The target is a predicted secreted protein from Longilinea arvoryzae.

Target sequence: MKVSGFWRGWFVAALALVLASCSPPAGGSPAEVTVEKAAAGSTLTLNVDQLLAVKLESNPTTGYGWHILEVDDTILQSQGDPEYVQQDTQGTPRVGVGGWETLRFKALKSGTTTLKLGYSRSFEPDVAPIEEFTLTVEVK

Starting minibinder sequence: QSRRYRYESSEERLRRLVREMAYSMEGYEELLESEDPDPEQAREYEELYRRQARAVEEVLRILRAEAQQ

Modelled complex:
């Protein structure tokens, strides 16, 4: 059953429609800040209304995914479900290759919060994550 | 000081489980479509599915109990 090809085509079409949306030229528009594994343990400064994207290696076909373990969501609020993008295989499917999982957040008000993520399986919530990612986020 | 721990509702957990099952099924499908599928890897996907399905059933039971309050 080839369900995945159907969903990928639909997803690409939806993304193209979003990109075609006219955005006003706005000096000072909140930019999205992207961080990856190398930022672990650092302190990141955001302005209110700025978006944060945390992009981490993931292979959800194994049942593992990145979960929020700690955040003050009055300061930094999760923005929807994680997005997963499989590693580019140049048109050749590769079993077990994995890809990138992106978790997005919006800075809501000034303050400081820890953001801690864990790599674990949702069907075993009492088992410790096999990997963690931590930031200190200061919002001005 | 509950802001140190993220709360996740039973409905949020269910949605997350279902999404993860969809990815695991894609992985299993890709394995079965490969030139020489490894039978041990196929059994691992099948066991993963069974664990995920049991977790879904447990969360549905919890949601049903919550709805009866």
């Amino acid at each position: 059953m080839k369900v995945s090809g159907f969903w990928r085509g639909w997803f690409v079409a939806a993304l193209a429609l979003v990109l075609a949306s006219c955005s006003p030229p706005a000096g000072g528009s909140p930019a999205e800040v992207t961080v990856e594994k190398a930022a672990a343990g650092s302190t990141l400064t955001l302005n209110v209304d700025q978006l944060l994207a945390v992009k981490l290696e993931s292979n959800p076909t194994t049942g593992y995914g990145w979960h929020i373990l700690e955040v003050d969501d009055t300061i930094l609020q999760s923005q929807g479900d994680p997005e997963y993008v499989q590693q580019d295989t140049q048109g050749t499917p590769r079993v077990g290759v994995g890809g990138w999982e992106t978790l997005r957040f919006k800075a809501l008000k000034s303050g400081t919060t820890t953001l801690k993520l864990g790599y674990s399986r949702s069907f075993e919530p009492d088992v410790a994550p096999i990997e963690e990612f931590t930031l200190t986020v200061e919002v001005k | 000081q509950s802001r140190r721990y993220r709360y996740e509702s039973s409905e949020e957990r269910l949605r997350r489980l279902v999404r993860e099952m969809a990815y695991s099924m894609e992985g299993y499908e890709e394995l079965l479509e490969s030139e020489d599928p490894d039978p041990e890897q196929a059994r691992e996907y099948e066991e993963l599915y069974r664990r995920q399905a049991r977790a879904v059933e447990e969360v549905l039971r919890i949601l049903r109990a919550e709805a009866q309050q």

All structures and outcomes here are computed, and none rests on a binding measurement.

The first step applies R16W+Y23R+G27S to helix 2 of the starting design, the initial reference. Binder Arg16 hydrogen-bonds to target His67 and Ser122, Tyr23 lies against target Pro60 and Tyr84, and Gly27 grazes target Thr61 and Val95. The variant is predicted to lose much of its affinity. It finds no reliable placement, so the loss cannot be traced to any one edit.

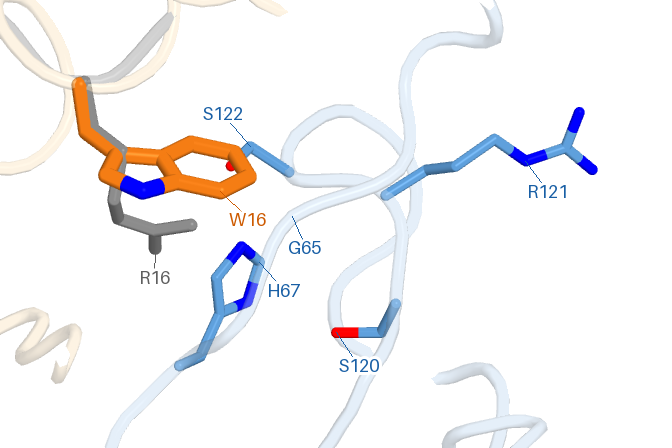
R16W on the earlier pose, with the old side chain gray, the new one orange, and target residues including His67 and Ser122 blue. These views use one predicted model apiece and draw its polar contacts as dashes; a bond that most other predictions lack is treated as absent in the text.

In E30F+Y45R+L48V, binder Glu30 skims target Gln86, Arg94 and Val95. On helix 3, Tyr45 hydrogen-bonds to and rests on target Thr61, and Leu48 covers target Thr62, Gly63 and Phe123. We would expect weaker binding than the reference's. The binder shifts, Arg45 and Val48 hold no lasting contact, and Phe30 only brushes target Val95. Lost packing along helix 3 is a plausible cause.

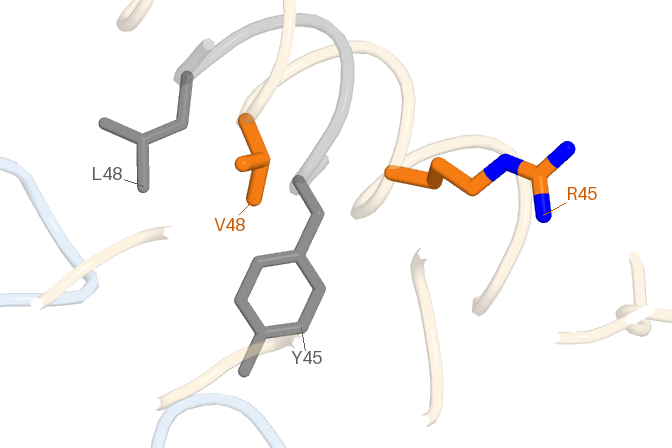
L48V and Y45R, with the old binder laid onto the new pose.

R3V+E26Q+L48R changes binder Arg3, which grazes target Val71 and Asp72, Glu26, which has no steady partner, and Leu48, beside target Phe123. The predicted outcome is no real change in binding. Val3 and Gln26 are unengaged, while Arg48 still packs against target Thr62 and Phe123 and hydrogen-bonds to the Thr61 backbone. Its long hydrocarbon stem may stand in for leucine, despite the like charge of target Arg121 nearby.

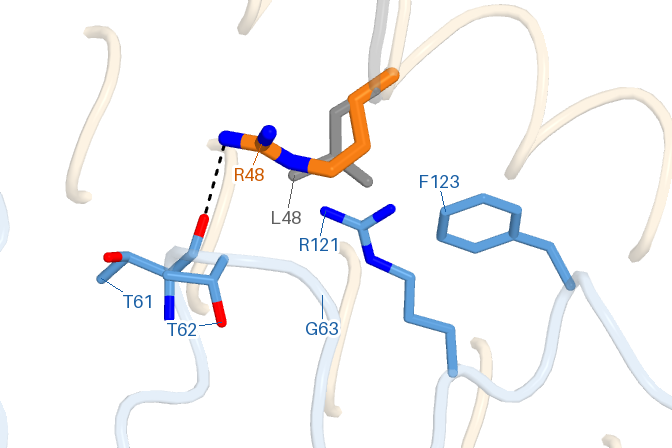
L48R with target Thr61, Thr62, Gly63, Arg121 and Phe123.

R4F replaces a helix 1 arginine that leans on target Glu70. The variant is predicted to keep the reference's affinity. Phe4 finds no steady partner, and binder Arg19 loses its salt bridge to target Asp81, which suggests that neither original contact is essential.

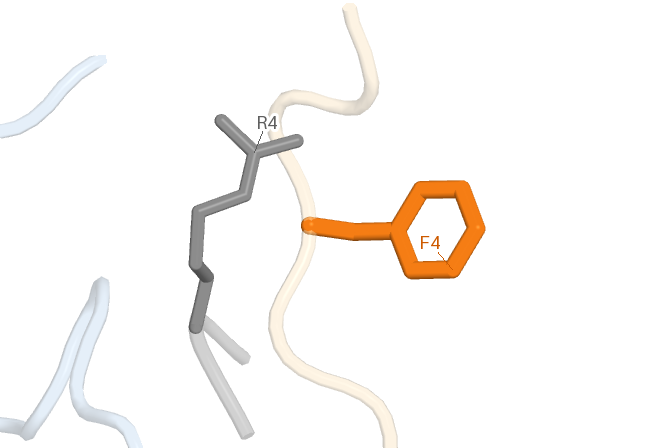
R4F, with the old binder laid onto the new pose.

R4L puts an aliphatic side chain at the same site beside target Glu70. We would expect binding on par with the reference's. Leu4 retains that contact and forms a main-chain hydrogen bond with target Val71, so the arginine's charge seems dispensable.

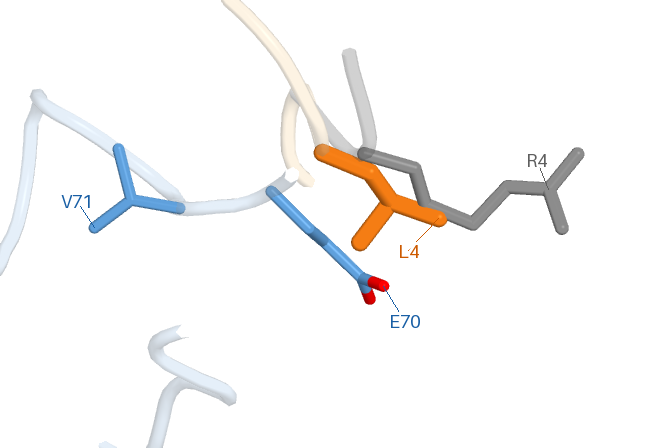
R4L with target Glu70 and Val71.

Y45R alone replaces the tyrosine that meets target Thr61. The computed outcome is a loss of binding. Arg45 has no stable contact, and in the shifted pose binder Leu48 leaves target Thr62, Gly63 and Phe123. The ring probably helps seat helix 3 in a way that a flexible, charged chain cannot.

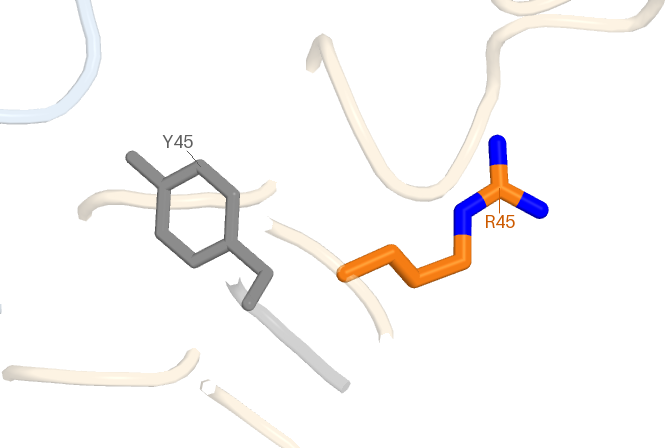
Y45R, with the old binder superposed on the new pose.

Q52K alters a helix 3 glutamine lying against target Phe123. The variant is predicted to lose affinity. No dependable pose emerges to explain this, although extra positive charge may be unwelcome where binder Arg51 already approaches target Arg121.

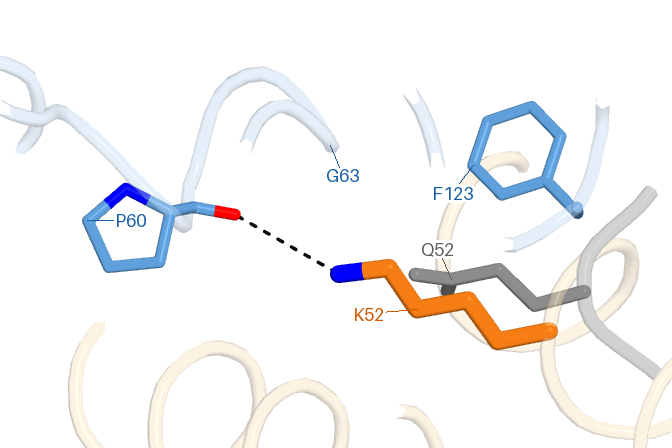
Q52K with target Pro60, Gly63 and Phe123.

R3L+R4F+Y45F, still made on the starting design, changes binder Arg3 near target Val71 and Asp72, Arg4 on target Glu70, and Tyr45 on target Thr61. We would expect far stronger binding, and the variant becomes the reference.

The binder settles differently. Phe45 packs against target Val95, Phe4 grazes target Pro125, and Leu3 has no steady partner. Helix 1 also brings Tyr5 onto target Pro125 and Tyr7 onto target Ile68 and Glu70. Phenylalanine keeps the ring at position 45 without the hydroxyl, which may suit a nonpolar valine. R4F alone was neutral, so the gain appears to need at least one of the other edits, but neither is isolated.

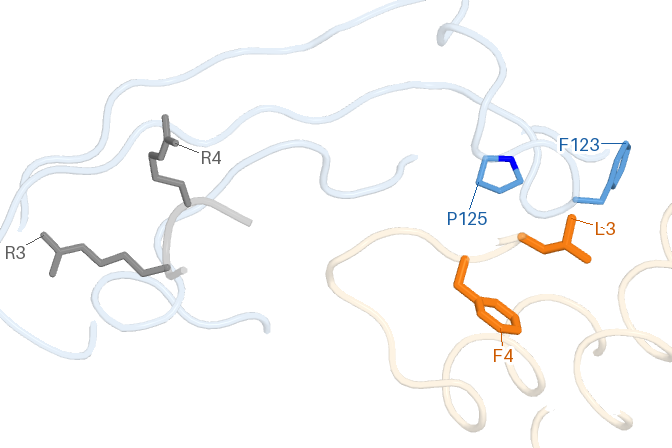
R4F and R3L with target Phe123 and Pro125, the old binder laid onto the new pose.

F4M+S24E+G27D edits binder Phe4, lightly touching target Pro125, Ser24, hydrogen-bonded to the target Thr61 backbone, and Gly27, close to target Thr61 and Val95. The predicted outcome is a large loss of binding. The variant has no trustworthy pose. Larger, acidic side chains may not fit where helix 2 passes target Thr61, though the edits cannot be separated.

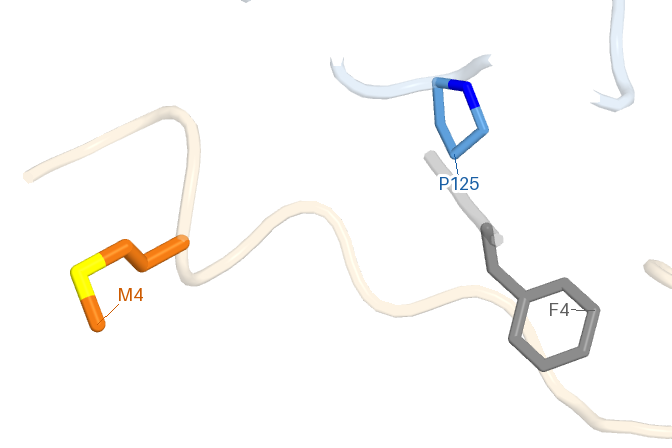
F4M with target Pro125, the variant laid onto the earlier pose.

In L17A+L48R+R51L, binder Leu17 rests on target Ser122, Leu48 and Arg51 both meet target Phe123, and Arg51 forms a salt bridge with target Glu124. The variant is expected to lose affinity. In the shifted pose, Arg48 and Leu51 still reach target Phe123, but the bridge is gone and Ala17 falls out of contact. Binder Arg16 also loses its links to target Trp66 and Glu101. Since L48R was tolerated in an earlier combination, its companions here may matter more.

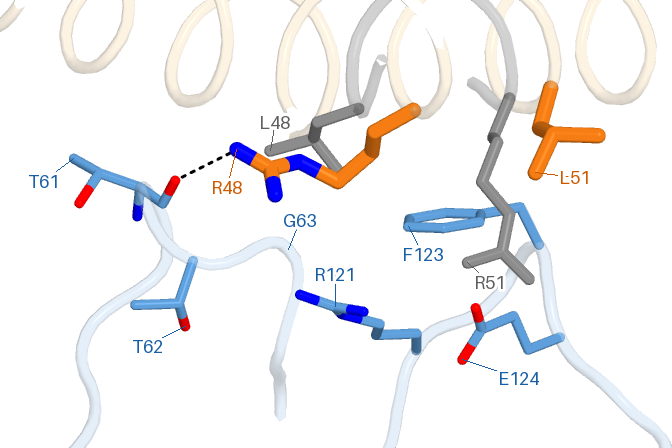
L48R and R51L with target Thr61, Arg121, Phe123 and Glu124.

E30A trims a glutamate that touches target Val95 and hydrogen-bonds to its backbone. We would expect binding to match that of the reference, which is retained. Ala30 meets target Pro93 instead. The lost bond may be worth little, or the new packing may offset it.

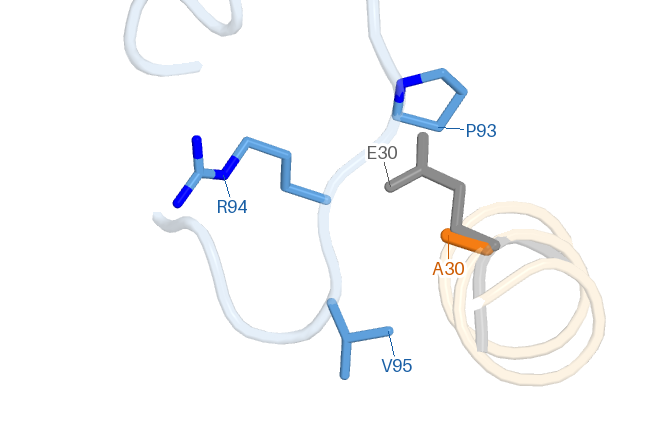
E30A with target Pro93, Arg94 and Val95, the old binder laid onto the new pose.

L3F+E30D+L48K changes the binder's unengaged Leu3, Glu30 on target Val95, and Leu48 on target Thr62, Gly63 and Phe123. The modelled outcome is a severe loss of binding. The pose moves, Asp30 and Lys48 disengage, and Phe3 lands on target Pro60, Pro82, Tyr84 and Glu101. That surface previously received helix 2, so the new contacts probably come at the expense of a better arrangement.

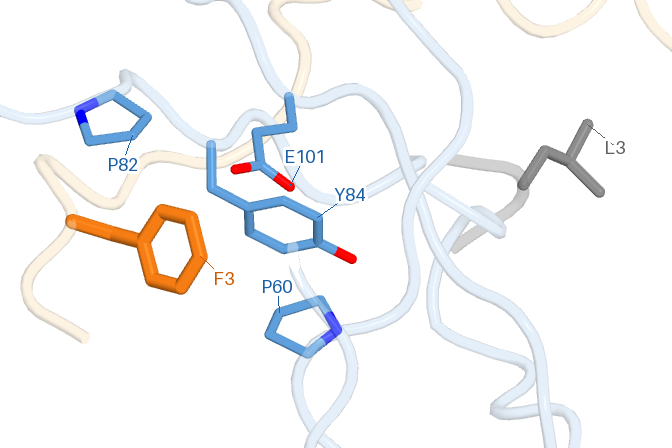
L3F with target Pro60, Pro82, Tyr84 and Glu101, the old binder laid onto the new pose.

Y5L replaces the helix 1 tyrosine resting on target Pro125. The variant is predicted to gain affinity and becomes the reference. Leu5 keeps the proline contact, while binder Phe4 gains packing on target Ser122 and binder Tyr23 on target Thr61. The smaller nonpolar side chain may cover the proline ring while letting the binder settle closer.

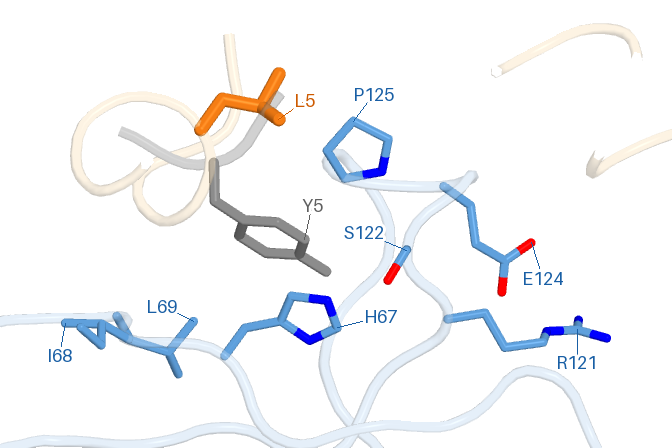
Y5L with target residues including His67, Ser122 and Pro125.

Y7H edits a tyrosine that lies along target Ile68 through Val71 and hydrogen-bonds to the Val71 backbone. We would expect far weaker binding than the reference's. His7 makes no lasting contact, and binder Phe4 moves from target His67, Ser122 and Pro125 to Val71 and Asp72. Histidine is probably too short and polar to hold helix 1 along this stretch.

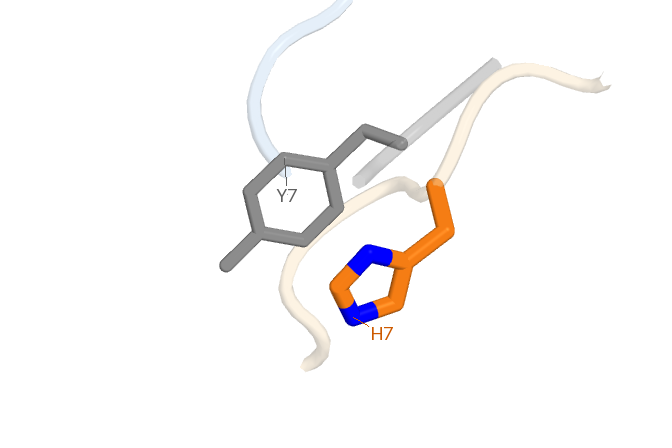
Y7H, with the old binder laid onto the new pose.

F4L+R13Y+E30A changes binder Phe4, nestled against target His67, Ser122 and Pro125, Arg13, hydrogen-bonded to the target Ser122 backbone, and Glu30, skimming target Pro93 through Val95. The predicted outcome is a loss of binding. Tyr13 preserves the bond and Ala30 stays peripheral, but Leu4 only brushes target Pro125, and binder Tyr7 swings over to target His67 and Ser122. Losing the Phe4 ring may matter in this pose, unlike the starting one, although that edit is not isolated.

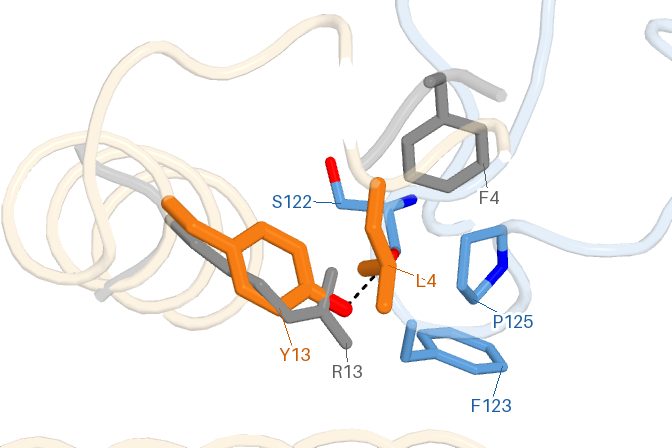
F4L and R13Y with target Ser122, Phe123 and Pro125, the old binder laid onto the new pose.

In S2R+Y23D+E30L, binder Ser2 grazes target Pro125 and Asp126, Tyr23 covers target Pro60, Thr61 and Tyr84, and Glu30 borders target Pro93 through Val95. The variant is predicted to lose affinity sharply. Arg2 is unengaged, Leu30 meets target Pro93 and Arg94, and Asp23 retains only target Pro60 as the pose shifts. A short carboxylate on a largely nonpolar patch is a likely, though unproven, cause.

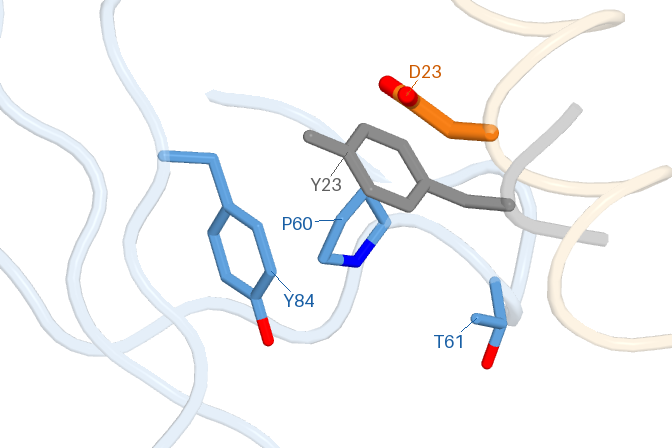
Y23D with target Pro60, Thr61 and Tyr84.

S24A removes the binder hydroxyl beside target Thr61, where the serine hydrogen-bonds to the backbone. We would expect much weaker binding than the reference's. Ala24 only skims target Pro60 and Thr61, and even the distant binder Phe4 leaves its site. This small polar contact appears to fix the alignment of the whole binder.

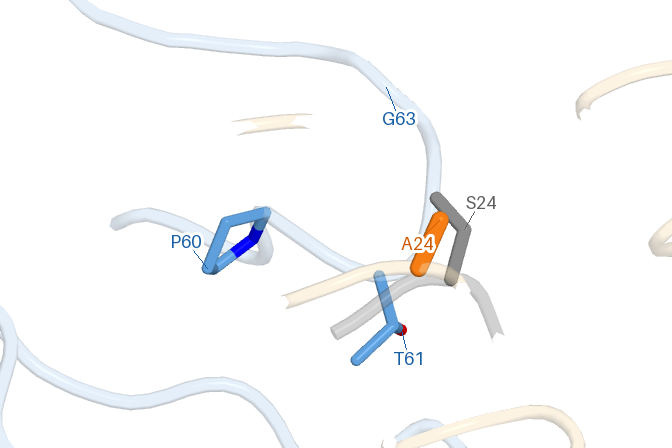
S24A with target Pro60, Thr61 and Gly63.

R16Q replaces an arginine that rests on target His67, hydrogen-bonds to it and to the Trp66 backbone, and pairs with target Glu101. The computed outcome is a loss of binding. Gln16 hydrogen-bonds to target Asp81 instead, and helix 1 is repositioned. Glutamine presumably lacks the reach and charge to sustain the network.

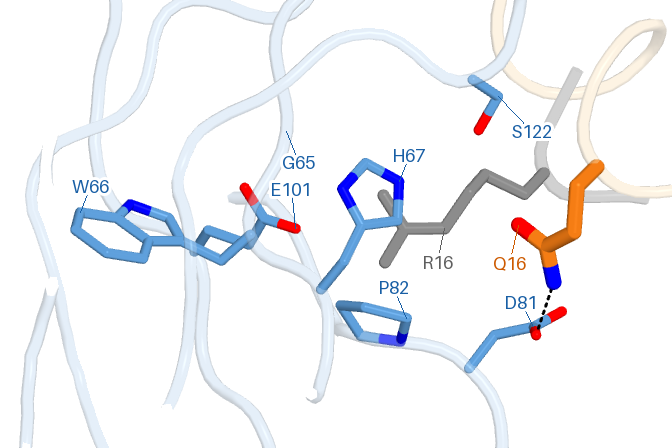
R16Q with target residues including Trp66, His67, Asp81 and Glu101.

The best design overall carries R3L+R4F+Y5L+Y45F and is predicted to bind far more strongly than the start, through a confidently modelled interface.

Final sequence: QSLFLRYESSEERLRRLVREMAYSMEGYEELLESEDPDPEQAREFEELYRRQARAVEEVLRILRAEAQQ

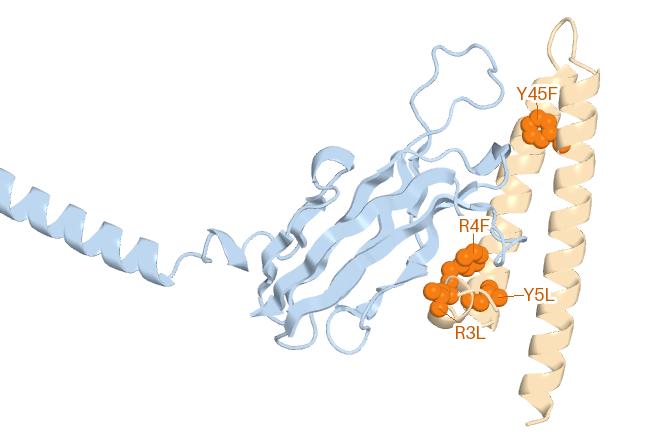
The final complex, with the target pale blue, the binder pale orange and the side chains that differ from the start as orange spheres.

The predictions favor a binder that combines nonpolar packing with well-placed polar bonds. On helix 1, they favor Phe4 against target His67, Ser122 and Pro125, leucine over tyrosine at position 5, and Tyr7 along target Ile68 through Val71. On helix 2, single edits support a long, positive Arg16 reaching target His67 and Glu101, and a small hydroxyl-bearing Ser24 at the target Thr61 backbone. An aromatic Tyr23 over target Pro60 and Tyr84 is supported only by combined edits. On helix 3, the favored arrangement has an aromatic ring at position 45 by target Val95, with Leu48, Arg51, a neutral Gln52 and Ala55 around target Phe123.

Binder position 30 tolerates alanine. The predictions argue against arginine at 45, lysine at 52, histidine at 7, glutamine at 16 and alanine at 24, and less certainly against charged side chains at 23, 24 and 27.